Computational notebook: a minibinder against a DUF2442 domain-containing protein

The target is a DUF2442 domain-containing protein from Bifidobacterium; the name marks a domain of unknown function, and the sequence used may be one domain of a longer protein.

Target sequence: MPDISLNCTRLDSNVIEIEFDDGLLHYRLNLSSNAAHTLLTLIDSVLKEPSANKLERIEDLRFDVWDDGGNRYGIRVSNHGASITGRVSAIELDTFADKLEQFEFGVQTGVGLSKPEE

The binder is a 67-residue minibinder.

Starting design: SEEARRQRLRATILALLLAYRIAKRKKSYGNPGAAATVAFLEPVLEPLIEESGEPQLRALFDMFRAQ

A model of the two together, with the target as the first chain:
């Protein structure tokens, strides 16, 4: 199971792109604000209770997050025919959760909403 | 102008509310630096929200504090 990096970038007022990078490939997927909230809740629950394994269906994807020991967390994202699995540090996972929360806050309050000229 | 001042105050309050919401979440799983941040921001946010007079900002703060 490779070590991966996680990142996310707001694409528009209600969509965030999530990136998984294992050093060879960038895997990208787009989440709505509701999906991002569900993912944040899943991550937060595992960070609160490190021995827990947690699973959520988010849109047509399955997210699994678990404590993998050694201050590492496993993440798997899968659909009908494909999955990506990787490991991140606790700091990296917590940073990713902060970015998800910042996105949700921006959607809720309108802060940081920018659109190209129409 | 007075409108520009209000907009800056609102932006300041919203930035602090984001920091507060993040700190509240991290405090929930025992982060000691986050607990200090929550304790600092609550008394800082209160007078700013009162100065703004904006009910929506008060509602956000009350909602986050209750979490």
């Amino acid at each position: 199971m490779p070590d991966i990096s996680l990142n996310c970038t707001r694409l528009d007022s209600n969509v965030i792109e999530i990136e998984f990078d294992d050093g060879l490939l960038h895997y990208r997927l787009n989440l709505s604000s509701n999906a991002a909230h569900t993912l944040l809740t899943l991550i937060d629950s595992v960070l609160k209770e490190p021995s827990a394994n947690k699973l959520e269906r988010i849109e047509d994807l399955r997210f699994d997050v678990w404590d993998d020991g050694g201050n590492r967390y496993g993440i798997r994202v899968s659909n009908h025919g494909a999955s990506i699995t990787g490991r991140v540090s606790a700091i990296e996972l917590d940073t990713f959760a902060d970015k998800l929360e910042q996105f949700e806050f921006g959607v809720q309050t309108g802060v940081g909403l920018s659109k190209p000229e129409e | 102008s007075e409108e520009a001042r209000r907009q800056r105050l609102r932006a300041t309050i919203l930035a602090l509310l984001l920091a507060y919401r993040i700190a509240k979440r991290k405090k929930s799983y025992g982060n000691p630096g986050a607990a200090a941040t929550v304790a600092f921001l609550e008394p800082v946010l209160e007078p700013l929200i009162e100065e703004s007079g904006e009910p929506q900002l008060r509602a956000l703060f009350d909602m986050f504090r209750a979490q």

The site lies mostly on helical parts of the target. One portion runs from L40 to K48, another from D94 to T109, and loop residue V111 sits at the edge. It is strongly acidic, with D44, D94, D98, E101 and E104, but it also offers greasy surface at L40, L47, A97, F105 and V111. The starting binder meets it mainly with helix 1. There, L14, L17 and L18 cover V111, F105 and Q102, while R21, R25 and K26 form salt bridges with the acids. Y29 rests on L47 and K48 and hydrogen-bonds to D94. From helix 3, F64 adds a contact with F105.

All structures are predicted, and the binding labels are computed from the interfaces in them; nothing here is measured. Each variant is compared with the working design, the best found up to that point.

1. The first variant carries two substitutions in binder helix 1, R25E and K26A. Together they are predicted to be severely damaging, and the working design stays as it was. Before the change, R25 forms salt bridges with the target's D44, D98 and E101 and lies against L40 and A97, while K26 pairs with D94 and D98. Afterwards the model no longer settles on a reliable placement, so no new contacts can be read. A likely reason is charge: the pair removes two positive side chains from an acidic surface and adds a negative one. The variant does not separate the two effects.

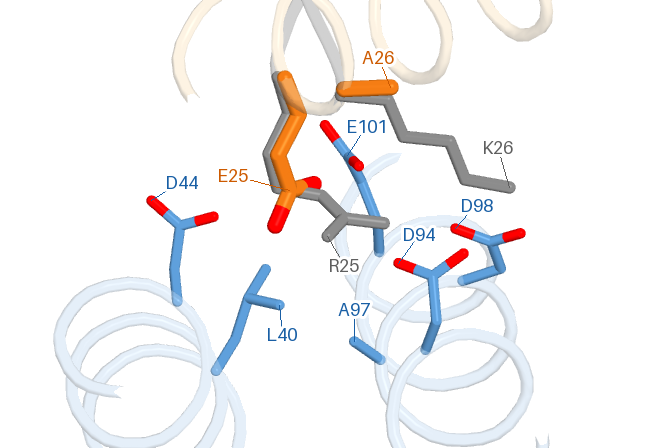
Close-up of R25E and K26A laid onto the earlier design's pose, with old side chains in gray, new ones in orange and target residues L40, D44, D94, A97, D98 and E101 in blue. In every panel, a dashed line is a polar contact in that particular model; the description keeps to bonds found in a majority of the models.

2. The next variant makes one substitution in binder helix 3, L60W. Predicted binding is improved, and W60 enters the working design. The leucine only grazes the target's T109; the tryptophan rests firmly against it. The larger side chain probably helps by covering more of the target at a spot the leucine hardly used.

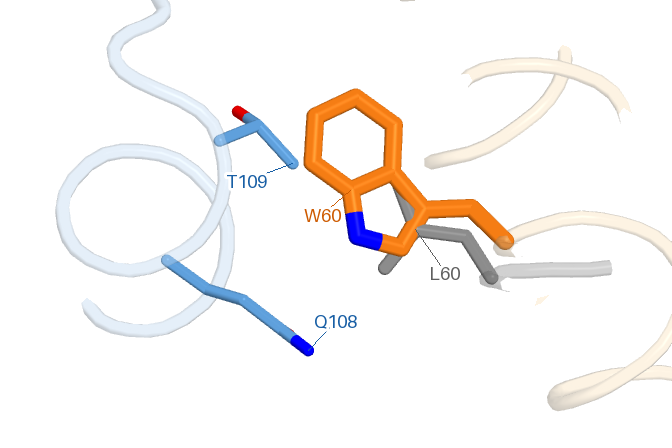
Close-up of L60W in binder helix 3, with target residues Q108 and T109.

3. Also in helix 3, this variant tests M63Q. The substitution is predicted to be advantageous and is carried forward. M63 has only a marginal contact with the target's Q108, whereas Q63 hydrogen-bonds to it. A polar side chain plausibly suits a polar neighbor better than methionine does. Binder L14, though unchanged, also gains contacts with F105 and T109, so the new hydrogen bond may not be the whole story.

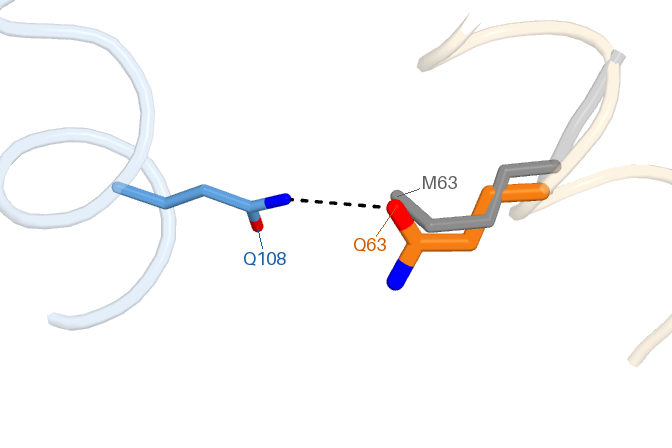
Close-up of M63Q in binder helix 3, with target residue Q108.

4. Y29F removes a single hydroxyl group near the end of binder helix 1. Predicted binding is essentially unchanged, and the working design keeps Y29. The tyrosine lies against the target's L47 and K48 and hydrogen-bonds to D94; the phenylalanine loses that bond and instead lies against D44 and K48. Binder L14 also gives up its contact with F105. Keeping the aromatic ring may be enough to hold this position in the model, with the hydroxyl adding little here.

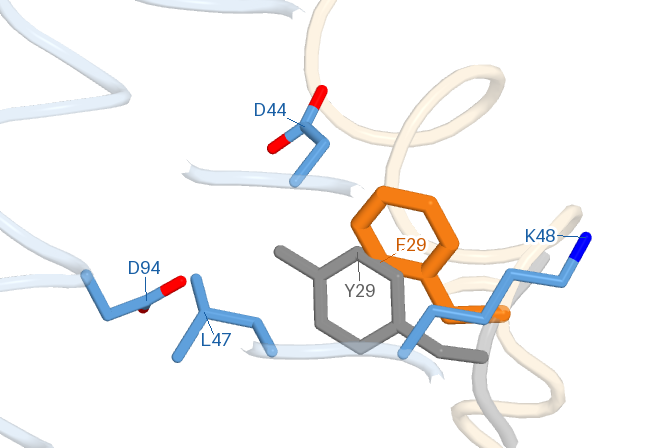
Close-up of Y29F in binder helix 1, with target residues D44, L47, K48 and D94.

5. Two substitutions come together: N31Y in a binder loop and F64Y in helix 3. The pair is predicted to be advantageous, and both join the working design. N31 has no steady target contact, and Y31 achieves only a slight one with D94. At position 64 the change is clearer: the phenylalanine lies against F105, while the tyrosine keeps that contact, reaches Q108 and hydrogen-bonds to it. An aromatic side chain with a polar group fits this mixed surface, which may explain the gain, although neither substitution is tested alone.

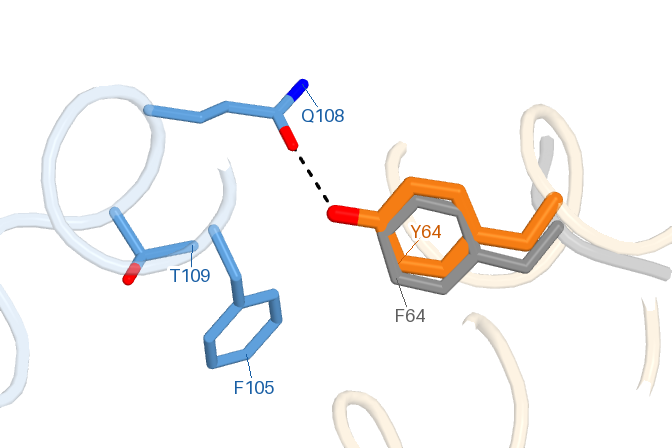
Close-up of F64Y in binder helix 3, with target residues F105, Q108 and T109.

6. This variant combines I22Q and K26H in helix 1 with A39E in helix 2. Predicted affinity rises, and all three substitutions are carried forward. I22 rests on the target's E101; Q22 keeps that contact and adds a hydrogen bond to the backbone of D98. K26 forms salt bridges with D94 and D98, which H26 replaces with hydrogen bonds. Residue 39 touches nothing on the target before or after. Nearby, R25 gains a salt bridge with D94 and Y29 a hydrogen bond to D44, while R21 loses contacts with F105 and Q108. Polar side chains able to hydrogen-bond plausibly suit this acidic patch, but the gain belongs to the set.

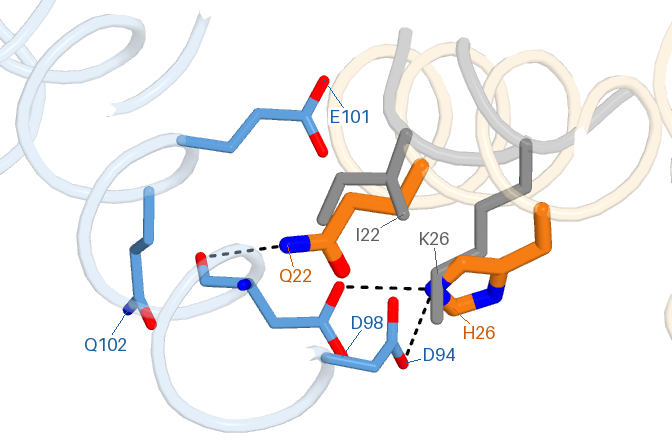
Close-up of I22Q and K26H in binder helix 1, with target residues D94, D98, E101 and Q102.

7. Three substitutions are made at once: R10Y and H26Y in helix 1, and Y64R in helix 3. The combination is predicted to be severely damaging and is dropped. In the working design, R10 only brushes T109, H26 hydrogen-bonds to D94 and D98, and Y64 lies against F105 and hydrogen-bonds to Q108. The variant gives no dependable bound arrangement, so its contacts cannot be compared. Loss of the aromatic ring facing F105 may contribute, but the three changes cannot be told apart.

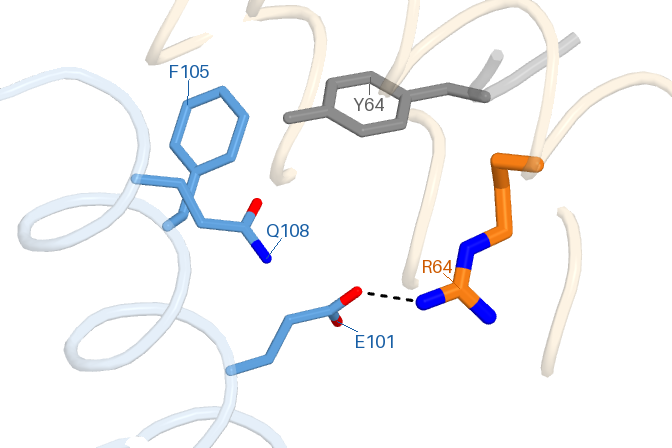
Close-up of Y64R in binder helix 3, with target residues E101, F105 and Q108.

8. S28P in helix 1 is paired with Y64L in helix 3. Predicted binding is sharply reduced, and the working design is retained. S28 sits against the target's K48, while Y64 has its contact with F105 and its hydrogen bond to Q108. Again the model finds no trustworthy placement for the binder. Proline tends to disturb a helix, which may matter at position 28; leucine also lacks tyrosine's hydroxyl, and the pair leaves the blame unassigned.

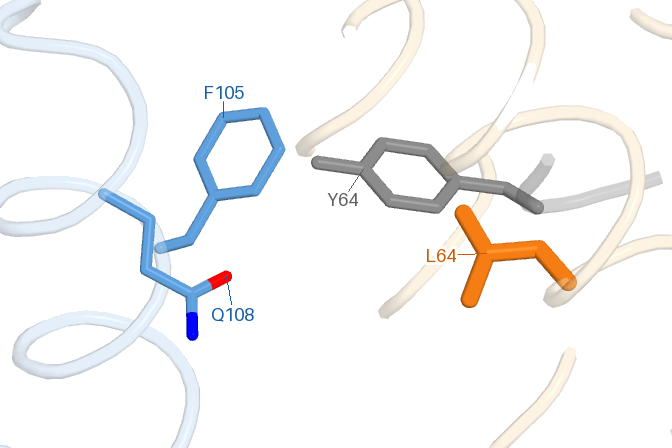
Close-up of Y64L in binder helix 3, with target residues F105 and Q108.

9. Two neighboring polar positions in helix 1 change, Q22M and H26Q. Predicted affinity falls steeply, so Q22 and H26 remain. M22 lies against the target's D98 and E101 but cannot keep the side-chain hydrogen bond to the backbone of D98. Q26 makes only faint contact with D94 and D98, where H26 hydrogen-bonds to both. Fewer polar interactions with the acidic patch probably weigh against the pair, even though R21 gains a hydrogen bond to Q108 and Y64 a contact with it.

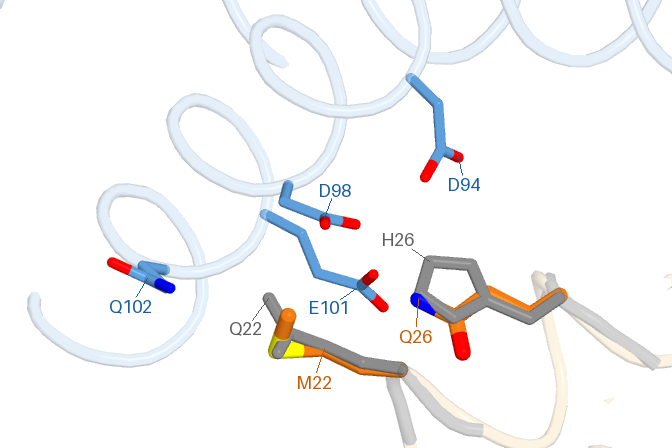
Close-up of Q22M and H26Q in binder helix 1, with target residues D94, D98, E101 and Q102.

10. L18F in helix 1 and Y64W in helix 3 each introduce a bulkier ring. Together they are predicted to be severely damaging, and neither is kept. F18 retains the leucine's contacts with Q102 and F105 and adds E101. W64 still lies against F105 but loses the hydrogen bond to Q108. Around them, R21 loses its packing against E101, though it gains a hydrogen bond to Q108, and Q22 loses its contacts with D98 and E101. The added bulk may disturb these neighbors, but which substitution is responsible stays open.

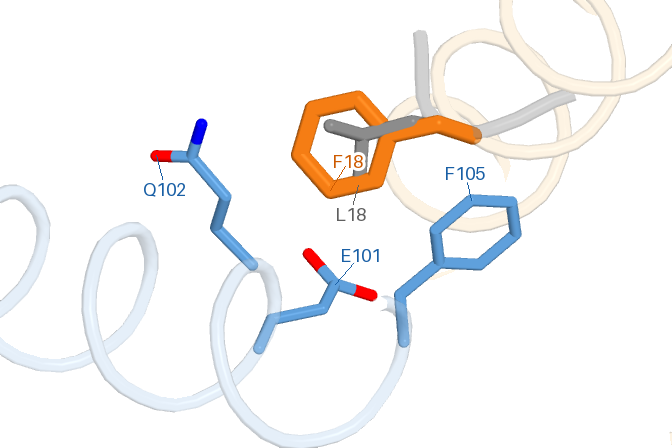
Close-up of L18F in binder helix 1, with target residues E101, Q102 and F105.

11. L18I tests a same-sized greasy side chain at that helix 1 position, this time alone. The substitution is predicted to be damaging, and L18 stays. The leucine rests on the target's Q102 and F105; the isoleucine touches both and E101 as well. The contacts therefore do not explain the loss. The two side chains differ only in shape, so the model appears sensitive to shape here.

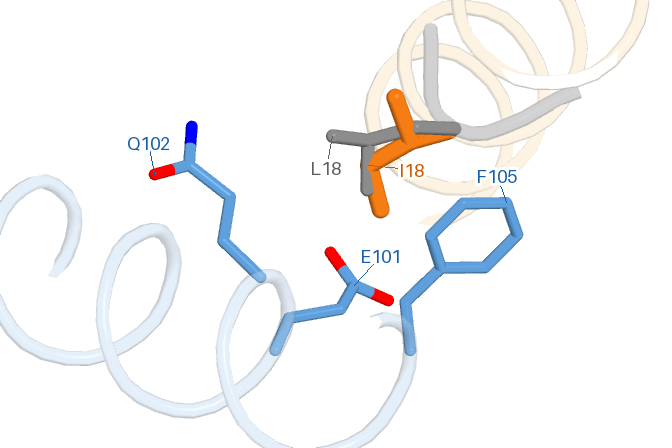
Close-up of L18I in binder helix 1, with target residues E101, Q102 and F105.

12. Both substitutions in this variant, L14I and Y29R, lie in helix 1. Predicted binding is greatly reduced, and the working design does not change. I14 keeps the contacts with F105 and V111 but loses T109. R29 exchanges the tyrosine's hydrogen bond to D44 for salt bridges with D44 and D94, and still rests on L47 and K48. R25 gains a salt bridge with D44 and loses one with D94. The added charge pairs would suggest a benefit, so the contacts leave the size of the drop unexplained.

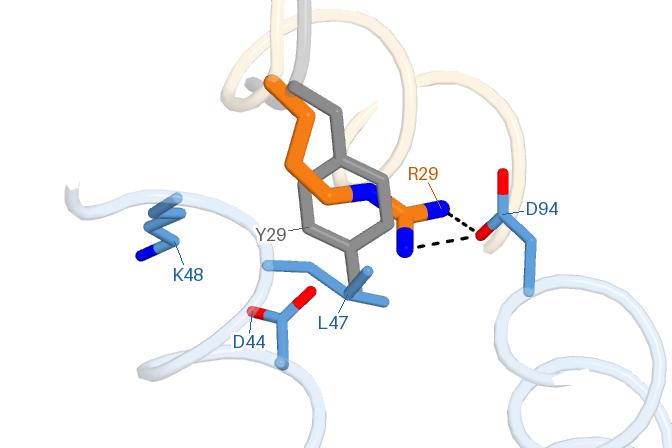
Close-up of Y29R in binder helix 1, with target residues D44, L47, K48 and D94.

13. R21E reverses the charge of one helix 1 residue. This lone substitution is predicted to be severely damaging, and R21 is kept. The arginine forms salt bridges with the target's E101 and E104; the glutamate still lies against E101, but now as a like charge. Repulsion in place of attraction is the likely cause.

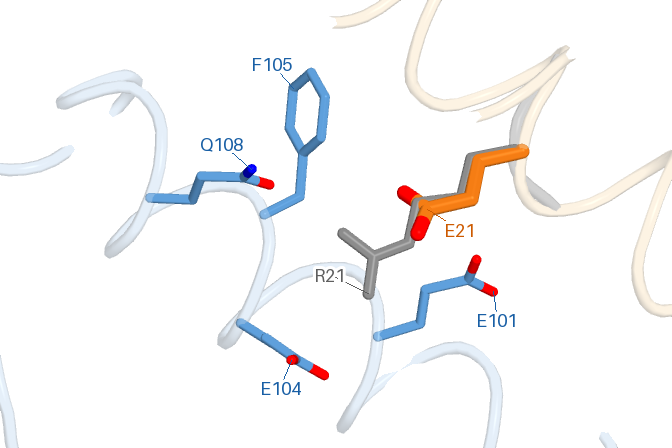
Close-up of R21E in binder helix 1, with target residues E101, E104, F105 and Q108.

14. Q63E gives a helix 3 residue a negative charge. It is predicted to be tolerated, with binding about the same, and the working design keeps Q63. In the current model Q63 only skims the target's Q108, without the hydrogen bond seen when it was introduced, and E63 does likewise. So slight a contact probably leaves little to lose.

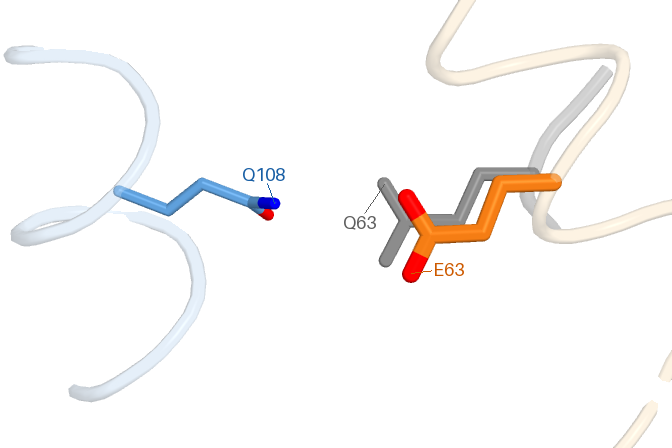
Close-up of Q63E in binder helix 3, with target residue Q108.

15. Y29R returns, now with E46R in helix 2 and W60F in helix 3. Predicted affinity falls, and none of the three is adopted. R29 again forms salt bridges with D44 and D94 while resting on L47 and K48. Residue 46 has no steady target contact in either form, and F60 keeps the tryptophan's contacts with Q108 and T109. H26 loses its hydrogen bond to D94, which may cost something in this acidic patch, but R25 gains contacts with D44 and L40. The contacts give no clear account of the result.

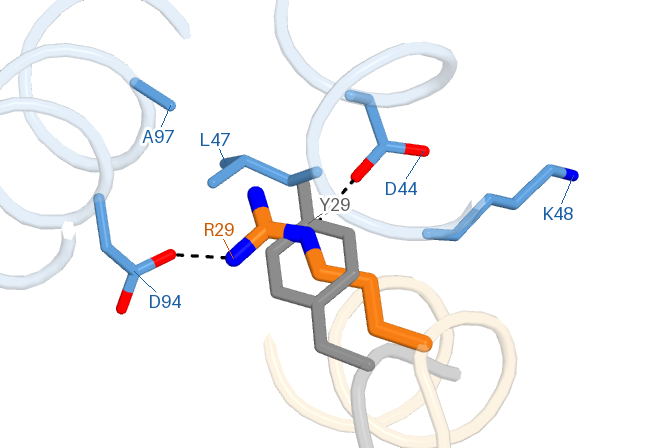
Close-up of Y29R in binder helix 1, with target residues D44, L47, K48, D94 and A97.

16. L17Y and Y29F are combined in helix 1. The pair is predicted to be severely damaging, and the working design stands. Y17 still lies against the target's F105, as L17 does. F29 keeps its contacts with D44, L47 and K48 but loses the hydrogen bond to D44, and Q22 no longer rests on E101. Y29F alone was tolerated in an earlier working design, which casts suspicion on L17Y; the backgrounds differ, however, so this is not proof.

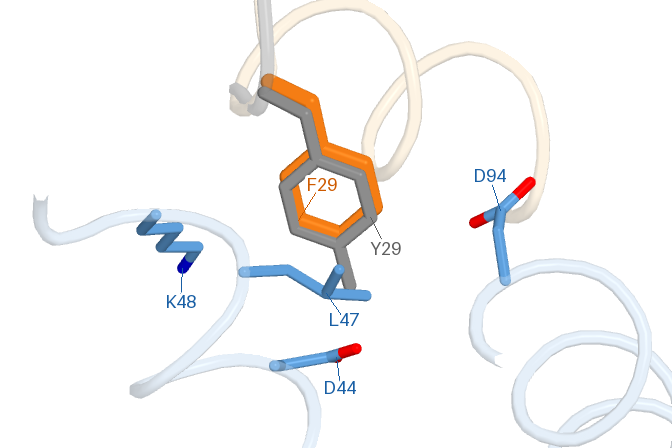
Close-up of Y29F in binder helix 1, with target residues D44, L47, K48 and D94.

The best design overall is the working design formed by I22Q, K26H and A39E on top of L60W, M63Q, N31Y and F64Y. Its predicted binding is far better than the starting design's, and its modelled interface is confident.

Final design: SEEARRQRLRATILALLLAYRQAKRHKSYGYPGAAATVEFLEPVLEPLIEESGEPQLRAWFDQYRAQ

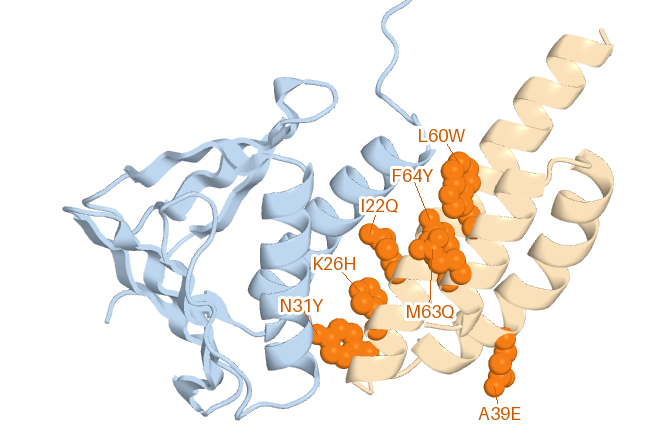
The whole final complex, with the target in pale blue, the binder in pale orange and the side chains that differ from the start as orange spheres.

What this target wants from a binder, as far as the predictions show, is a helix that matches both its acids and its greasy patches. Positive charge is favored at R21, which faces E101 and E104; reversing it alone is strongly damaging. R25 meets D94, D98 and E101, and a positive side chain is probably wanted there too, though its reversal was tested only alongside K26A. At positions 22 and 26, the predictions favor polar side chains that hydrogen-bond around D98 and D94, with Q22 and H26 the best combination tried.

Facing F105 and its neighbors, L14, L17 and L18 form the greasy part of the interface. Leucine is favored at 18, where even isoleucine is predicted to bind less well; the evidence for leucine at 14 and 17 comes only from paired changes. In helix 3, W60 covers T109 and Q108, and Y64 combines an aromatic contact with F105 and a hydrogen bond to Q108. Every replacement tried at 64 in the later variants came with other changes and a large predicted loss, so tyrosine is the safer choice, not a proven requirement. Position 63 is more forgiving: glutamine improved on methionine, and glutamate did about as well.

At position 29, an aromatic side chain over L47 and K48 is favored. Phenylalanine was tolerated once on its own, while arginine appeared only in losing combinations despite its new salt bridges. The predictions advise against negative charge at 21, and they urge caution with proline at 28 and with extra bulk at 17 or 18. They also warn that adding contacts, or even salt bridges, does not by itself raise predicted affinity.